Biochemist: The target is translation initiation factor IF-2 subunit beta from a Micrarchaeota archaeon: MSSANYEALLTRVKEKHSVKTSSGERFEAPVFIIALVGSKTFIKNFEEVAEKLRRPKEFLAKFLFKELATPGALQGRELILHAKLQPRLMQEKLASFITRMVMCKECGKPDTHLEHGGRHVEFIVCEACGARRPAL

The starting minibinder is: PSLKEIIEEAKDEIIDDFEDFQLYDQQYVNDKVEEFLKENPDDEEAKEIKKLLDELNDIIIKILMIIFKIFAKIFKILDNQ

Folding the sequences together gives this model.
């Protein structure tokens, strides 16, 4: 499979998940691009997804490790999970991450960032309304 | 707190320590060595260091696999109680 075909597929997937906010700005909910290779699951666009969500890739990776009870490693711009996991399950966990760790629970907007509050203590802070809550 | 909750917290702390080492400390060194090799592709000492770092990552993954398996079995026993 050529890299040009891969990039075209990524573009089409991203366009399908656009969400408009009340401010007129589009929040495009990202999706994972999954490849199953042997007994492992590769998230090809992992860093791009983390950047879109404005979360450290390590934060997203640790969320997945716990939710899937599966270890993995960051490699380049990808995450490698050491288990064969169904792509639908991976998209469900990403949606869960967005709902739980990105969306503001007060105003419902995705304009949030992570603030470090100490060892193993993180806060989700909404840039639109200023609401502040602990990350799980 | 229940025994199950105590063990769950202990599991999470153990796994977090290994993951923090892997995702932050090891990743930092890996990135720096790869950056150096990009500019110095024929440096044999850096290549050897890269190989050892790859071996260490494989070992950490195996440790985490075992830890996940151990706690899965413990929780299966506790759930049957």
């Amino acid at each position: 499979m050529s890299s040009a075909n891969y990039e075209a597929l990524l573009t089409r997937v991203k366009e399908k998940h656009s969400v408009k906010t009340s401010s007129g700005e589009r929040f495009e909910a990202p999706v994972f691009i999954i490849a199953l290779v042997g007994s492992k699951t590769f998230i090809k666009n992992f860093e791009e997804v983390a950047e879109k969500l404005r979360r450290p890739k390590e934060f997203l990776a640790k969320f997945l490790f716990k939710e899937l009870a599966t270890p993995g490693a960051l490699q380049g711009r990808e995450l490698i999970l050491h288990a064969k996991l169904q792509p639908r399950l991976m998209q469900e966990k990403l949606a869960s991450f967005i709902t739980r760790m990105v969306m503001c629970k007060e105003c419902g907007k995705p304009d949030t960032h992570l603030e470090h509050g100490g060892r193993h203590v993180e806060f989700i802070v909404c840039e639109a309304c200023g609401a502040r809550r602990p990350a799980l | 707190p229940s025994l199950k909750e105590i063990i769950e917290e202990a599991k999470d702390e153990i796994i977090d320590d290994f993951e923090d080492f892997q995702l932050y400390d090891q990743q930092y060194v890996n990135d720096k060595v790869e950056e150096f090799l990009k500019e110095n592709p024929d440096d044999e000492e850096a290549k050897e260091i890269k190989k050892l770092l790859d071996e260490l990552n494989d070992i950490i993954i195996k440790i985490l696999m075992i830890i996940f398996k151990i706690f899965a079995k413990i929780f299966k026993i506790l759930d049957n109680q």

Structural biologist: Every structure and every change in binding here is computed, not measured.

Biochemist: What does L23N + F68L do to the binder?

Structural biologist: It is expected to be a much weaker binder, with no reliable placement on the target. In the parent sequence, L23 on the first helix rests against target E58, K62, F65 and L74, while F68 on the second covers the target's A69–P71 loop. Both substitutions remove nonpolar surface, and either could be responsible.

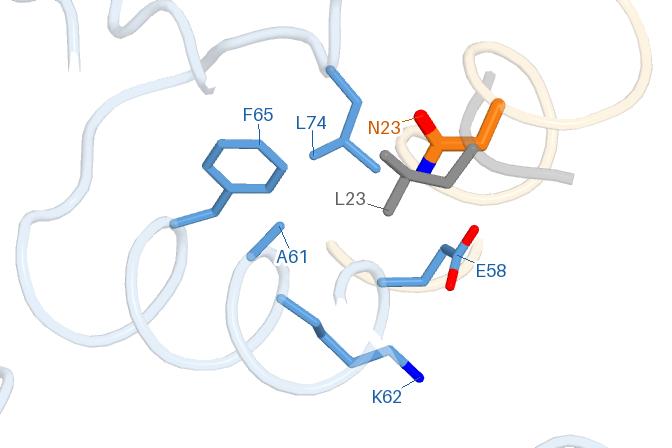
L23N near target E58, A61, K62, F65 and L74, with the old side chain gray, the new one orange and target residues blue. Here and below, any dashes link polar atoms that lie close in one sampled model; the text counts only contacts that most of the models share.

Biochemist: And D16N + F68W?

Structural biologist: This variant is expected to be a stronger binder and becomes the parent sequence. Binder position 16 trades a salt bridge with target K66 for contact with H120. The larger ring at 68 lies against target K66 and A69, and binder D17 gains a salt bridge with target R119. The improvement can't be assigned to either substitution alone.

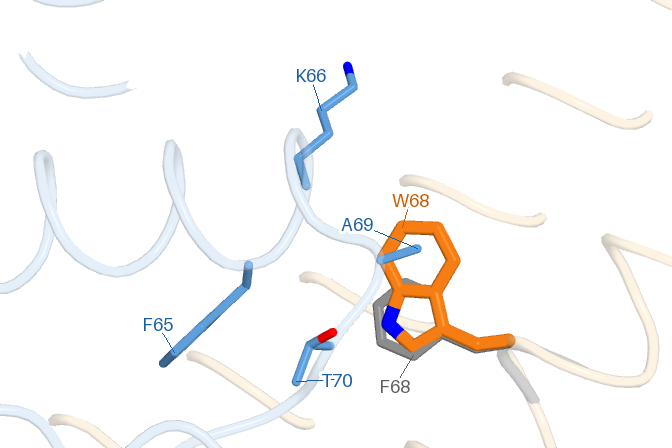
F68W near target F65, K66, A69 and T70, with the old binder laid onto the new pose.

Biochemist: What about N16W?

Structural biologist: We expect a far weaker binder, and the complex becomes uncertain. The small, polar N16 sits against target H120, and a bulky indole may simply not fit there.

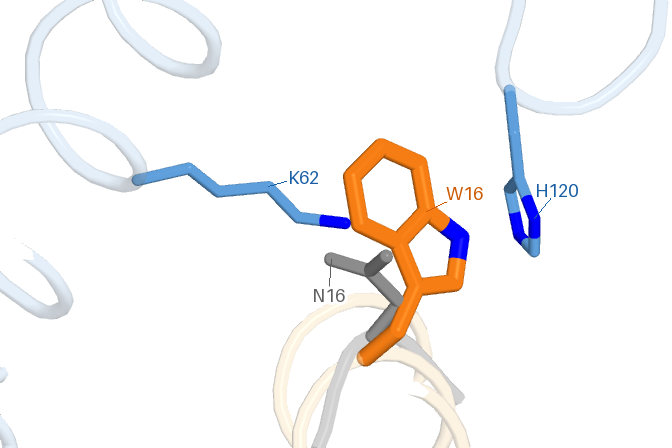
N16W beside target K62 and H120.

Biochemist: How does D25L + Y28Q fare?

Structural biologist: It too is expected to be a much weaker binder, without a dependable binding mode. Neither first-helix residue touches the target consistently in the parent sequence, so the contacts don't explain the loss.

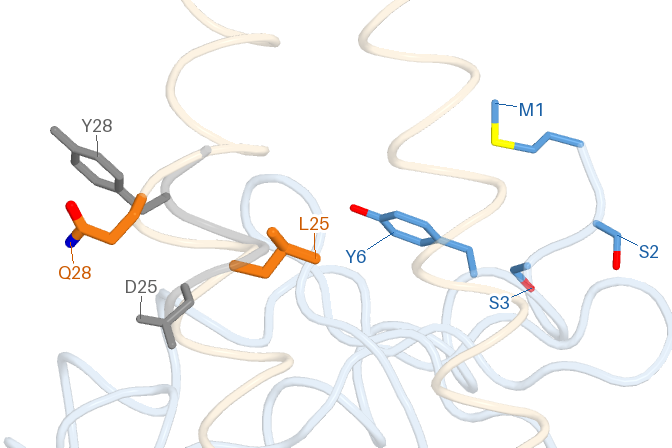
D25L + Y28Q with target M1, S2, S3 and Y6.

Biochemist: Suppose we take Q22E + W68F?

Structural biologist: The prediction is a far weaker binder whose position is unresolved. Binder Q22 hydrogen-bonds to the backbone of target G72, and glutamate cannot donate such a bond as an amide can. Phenylalanine also offers target K66 and A69 less ring than W68 does. The starting design accommodates F68, which casts suspicion on Q22E without isolating it.

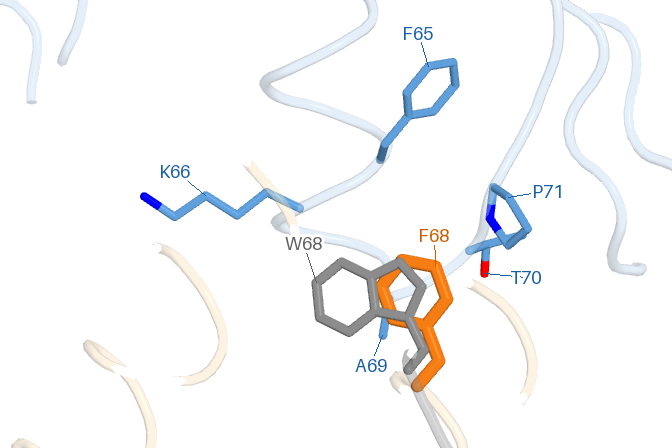
W68F near target F65, K66, A69, T70 and P71.

Biochemist: What happens with E19I?

Structural biologist: That is expected to be a stronger binder, and it is the new parent sequence. Binder E19 lies against K62 and F65 on a target helix; isoleucine keeps both and adds K66. A hydrocarbon side chain probably suits the aromatic ring and lysine stems better than a carboxylate does.

Other contacts shift too. Binder N16 leaves H120 to touch K62 and hydrogen-bond with K66, and W68 gains F65. Binder D12 loses a salt bridge with K66, and I61 loses contact with G72.

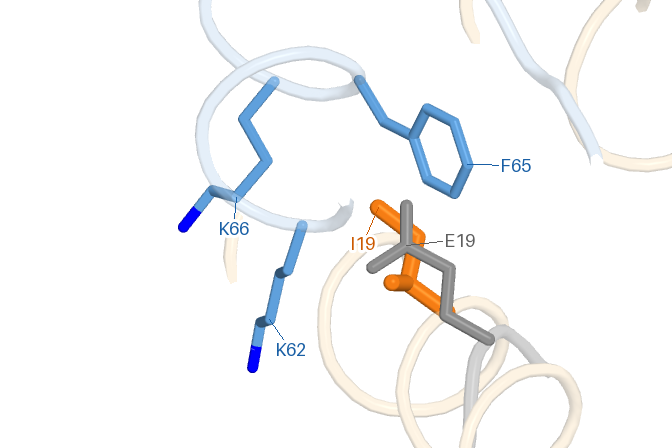
E19I beside target K62, F65 and K66.

Biochemist: And L23W?

Structural biologist: A much weaker binder is expected, with no trustworthy arrangement of the two proteins. Binder L23 nestles among target E58, A61, K62, F65 and L74, a hollow that is probably too tight for tryptophan.

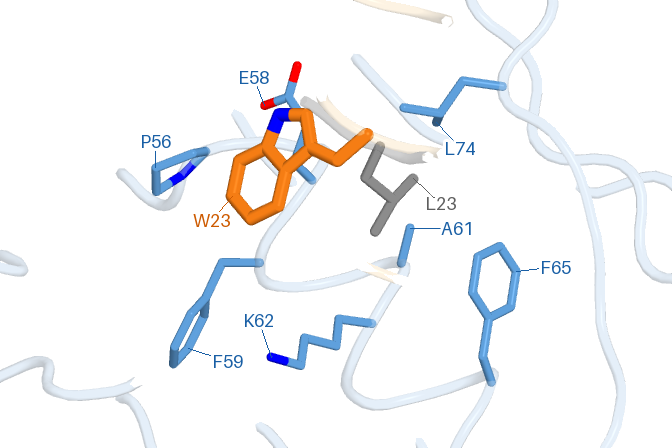
L23W near target E58, A61, K62, F65 and L74, with the variant laid onto the earlier design's pose.

Biochemist: Next door, what does Y24L do?

Structural biologist: It is expected to be a weaker binder. Leucine still touches target E58, as tyrosine does, and binder N16 regains H120. The contacts give no clear reason, though a broad ring may cover the glutamate's stem better.

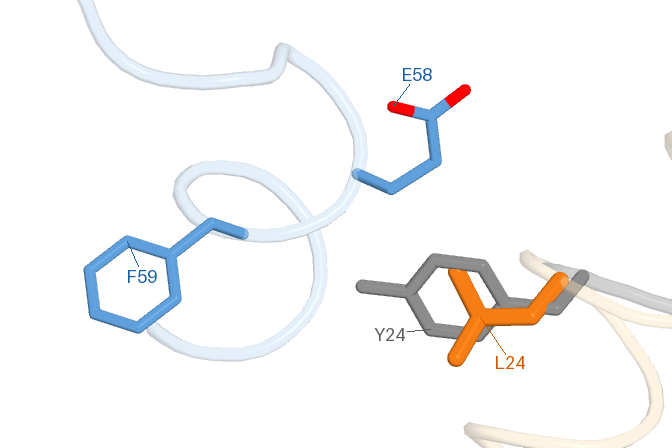
Y24L beside target E58 and F59.

Biochemist: What about M65K, on the binder's second helix?

Structural biologist: That should be about as strong a binder as the parent sequence, which stays as it is. Methionine lies against target P71 and H82. Lysine keeps the P71 contact and hydrogen-bonds to the backbone of H82, so a polar interaction seems to make up for a nonpolar one.

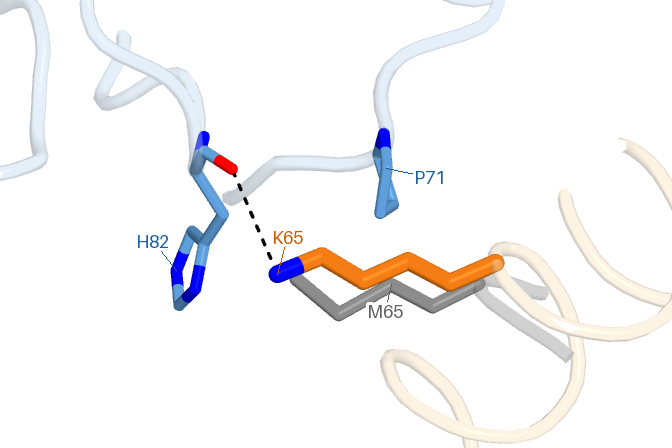
M65K beside target P71 and H82.

Biochemist: How about N16Q + Q22M?

Structural biologist: The pair is expected to give a much weaker binder. Binder Q16 keeps the hydrogen bond to target K66 and adds one to H120, but leaves K62. M22 touches target F65, P71 and G72 while giving up the backbone hydrogen bond, and binder L64 comes away from P71. That lost bond is a plausible cause, though Q16 may contribute.

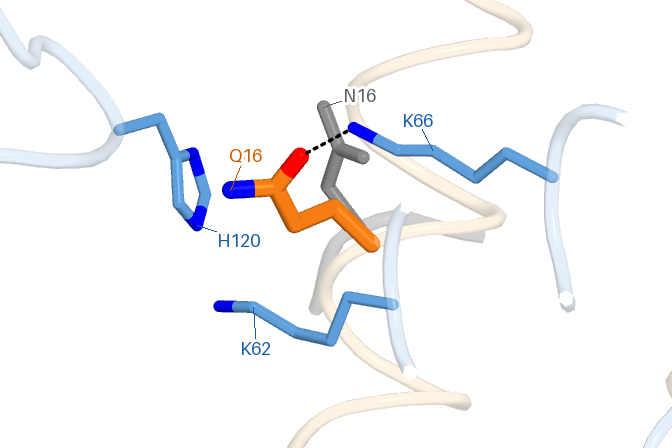
N16Q near target K62, K66 and H120.

Biochemist: And D20T?

Structural biologist: Here we expect a weaker binder. Binder D20 forms a salt bridge with target K62. Threonine hydrogen-bonds to that lysine and touches H120, but these apparently don't replace the attraction between opposite charges.

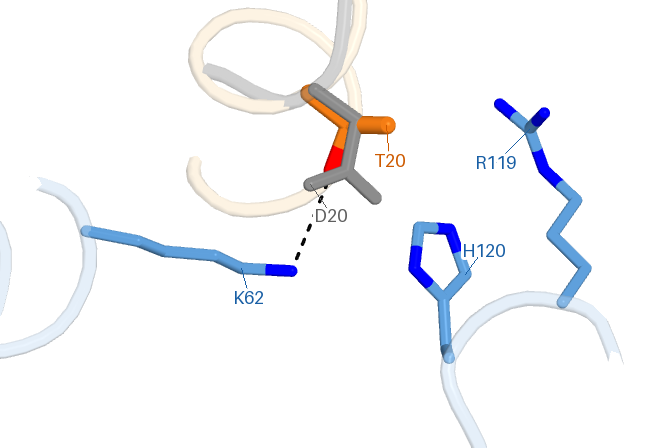
D20T near target K62, R119 and H120.

Biochemist: What does L23Y give?

Structural biologist: It is predicted to be a far weaker binder, and its placement is unreliable. Like tryptophan, tyrosine puts a rigid ring where leucine fits between target A61, F65 and L74, suggesting that shape matters here.

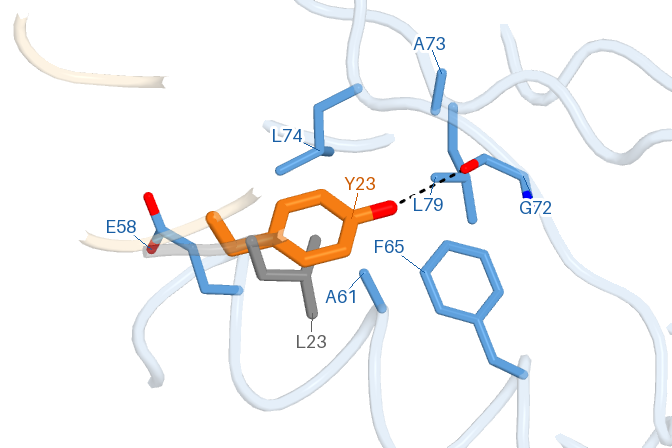
L23Y near target E58, A61, F65, G72, A73, L74 and L79.

Biochemist: And L23N by itself?

Structural biologist: Again, a much weaker binder is expected. Asparagine touches target E58 and hydrogen-bonds to its backbone, but loses leucine's contacts with A61, K62, F65 and L74. It is close to leucine in size, so the hollow evidently favors nonpolar character as well. This substitution could also account for the loss with L23N + F68L.

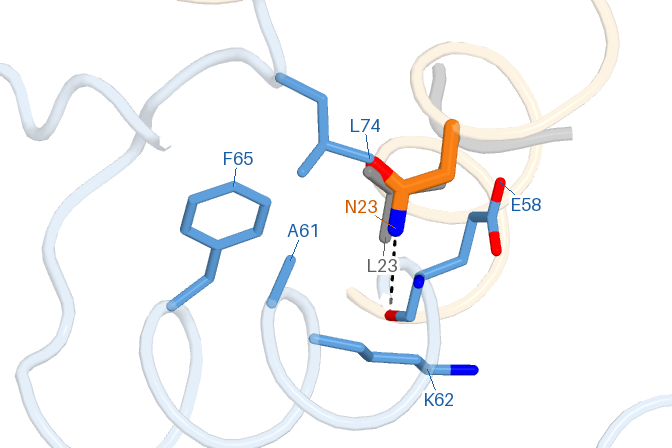
L23N among target E58, A61, K62, F65 and L74.

Biochemist: What comes of I19V + D20S?

Structural biologist: That variant is expected to be a far weaker binder. The shorter valine keeps target K62 and F65 but no longer reaches K66, and serine reduces the K62 salt bridge to a hydrogen bond. The charge loss echoes D20T, but each substitution's share is unknown.

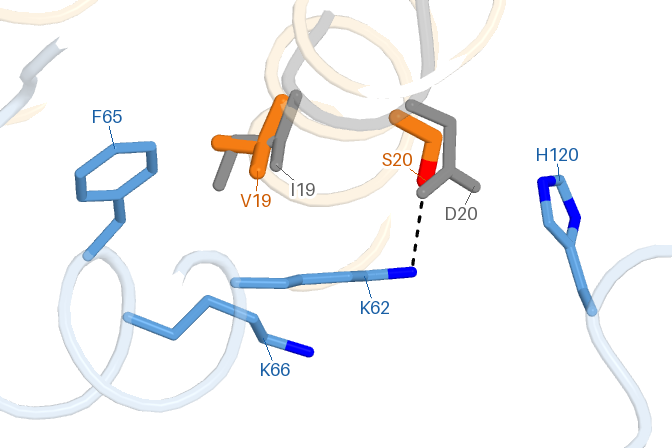
I19V + D20S near target K62, F65, K66 and H120.

Biochemist: How does Q22W do?

Structural biologist: We expect a much weaker binder. Tryptophan lies against target F65, P71 and G72 but lacks glutamine's hydrogen bond to the G72 backbone. Binder I61 loses H82 and L64 loses P71, although N16 gains a hydrogen bond to K62 and contact with H120. As with the M22 variant, added nonpolar contact seems a poor trade for that backbone bond, and the bulk may displace the second helix.

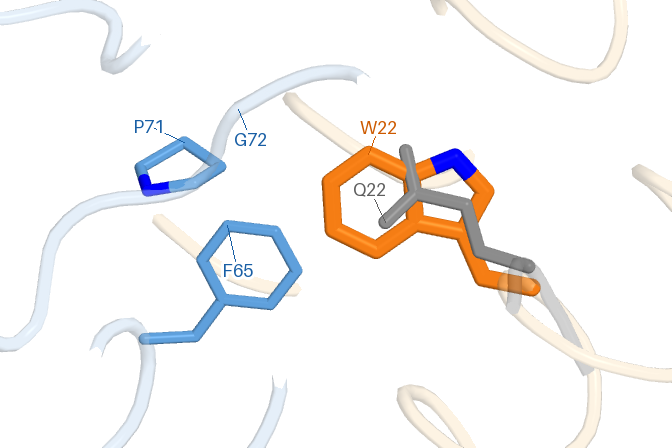
Q22W beside target F65, P71 and G72.

Biochemist: What about L23K?

Structural biologist: It is expected to be a far weaker binder, with no convincing docked structure. Lysine would bring a positive charge into leucine's largely nonpolar hollow, beside target K62, and nearby E58 apparently cannot compensate.

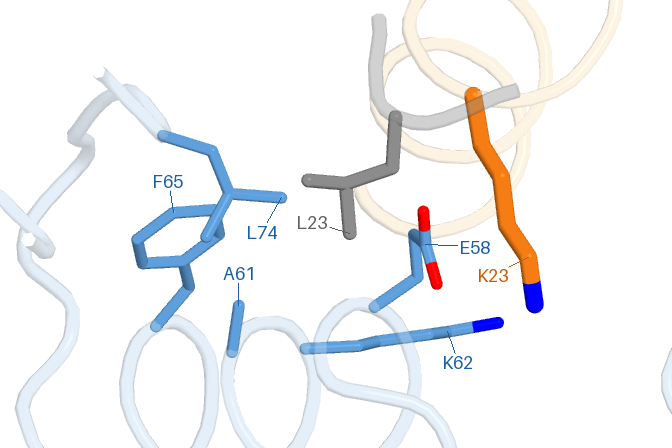
L23K near target E58, A61, K62, F65 and L74, with the variant laid onto the earlier design's pose.

Biochemist: And Q26Y?

Structural biologist: This one is expected to be a stronger binder, so it becomes the parent sequence. Neither glutamine nor tyrosine at this first-helix position keeps up any contact with the target, which leaves the gain unexplained.

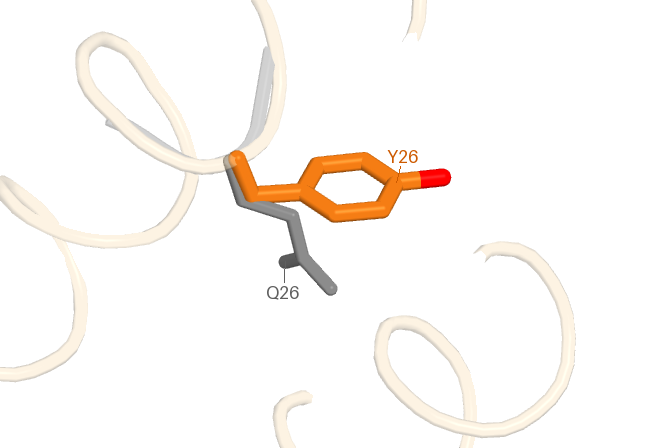
Q26Y, with no target residue close enough to be drawn.

Biochemist: Which design comes out best overall?

Structural biologist: The one carrying D16N + E19I + Q26Y + F68W. It is expected to be a much stronger binder than the starting design, and its interface is predicted with confidence. Its sequence is: PSLKEIIEEAKDEIINDFIDFQLYDYQYVNDKVEEFLKENPDDEEAKEIKKLLDELNDIIIKILMIIWKIFAKIFKILDNQ

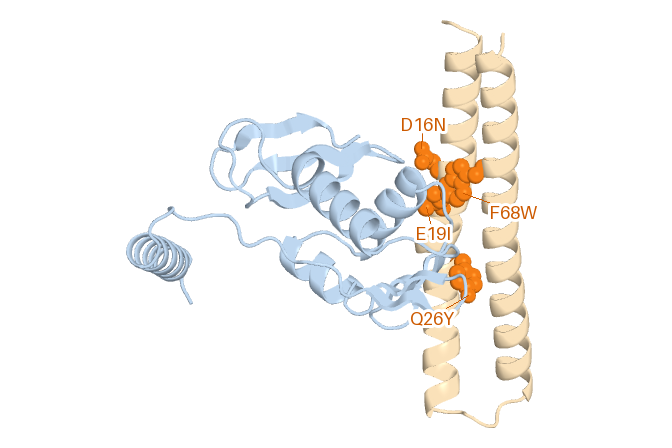
The final complex, with the target pale blue, the binder pale orange and side chains that differ from the start as orange spheres.

Biochemist: So what does this target want from a binder?

Structural biologist: The predictions favor a nonpolar center around target F65: leucine at binder position 23, filling the hollow by A61 and L74, and isoleucine at 19. Around that they favor aspartate at 20 to pair with target K62, glutamine at 22 to hydrogen-bond with the G72 backbone, and tyrosine at 24 against E58. The small amide of N16 fits beside target K62, K66 and H120. Tyrosine at 26 is favored too, for no visible reason.

On the second helix, binder I61, L64 and M65 cover target P71, and position 65 also accepts lysine. W68 spans target F65 and the A69–P71 loop, though its benefit is never separated from that of N16.

The predictions argue against aromatic, polar or charged replacements at 23, tryptophan at 16, removing the charge at 20, and exchanging the hydrogen bond at 22 for bulk. Even positions without steady contact, such as 25 and 28, can't be assumed free to change.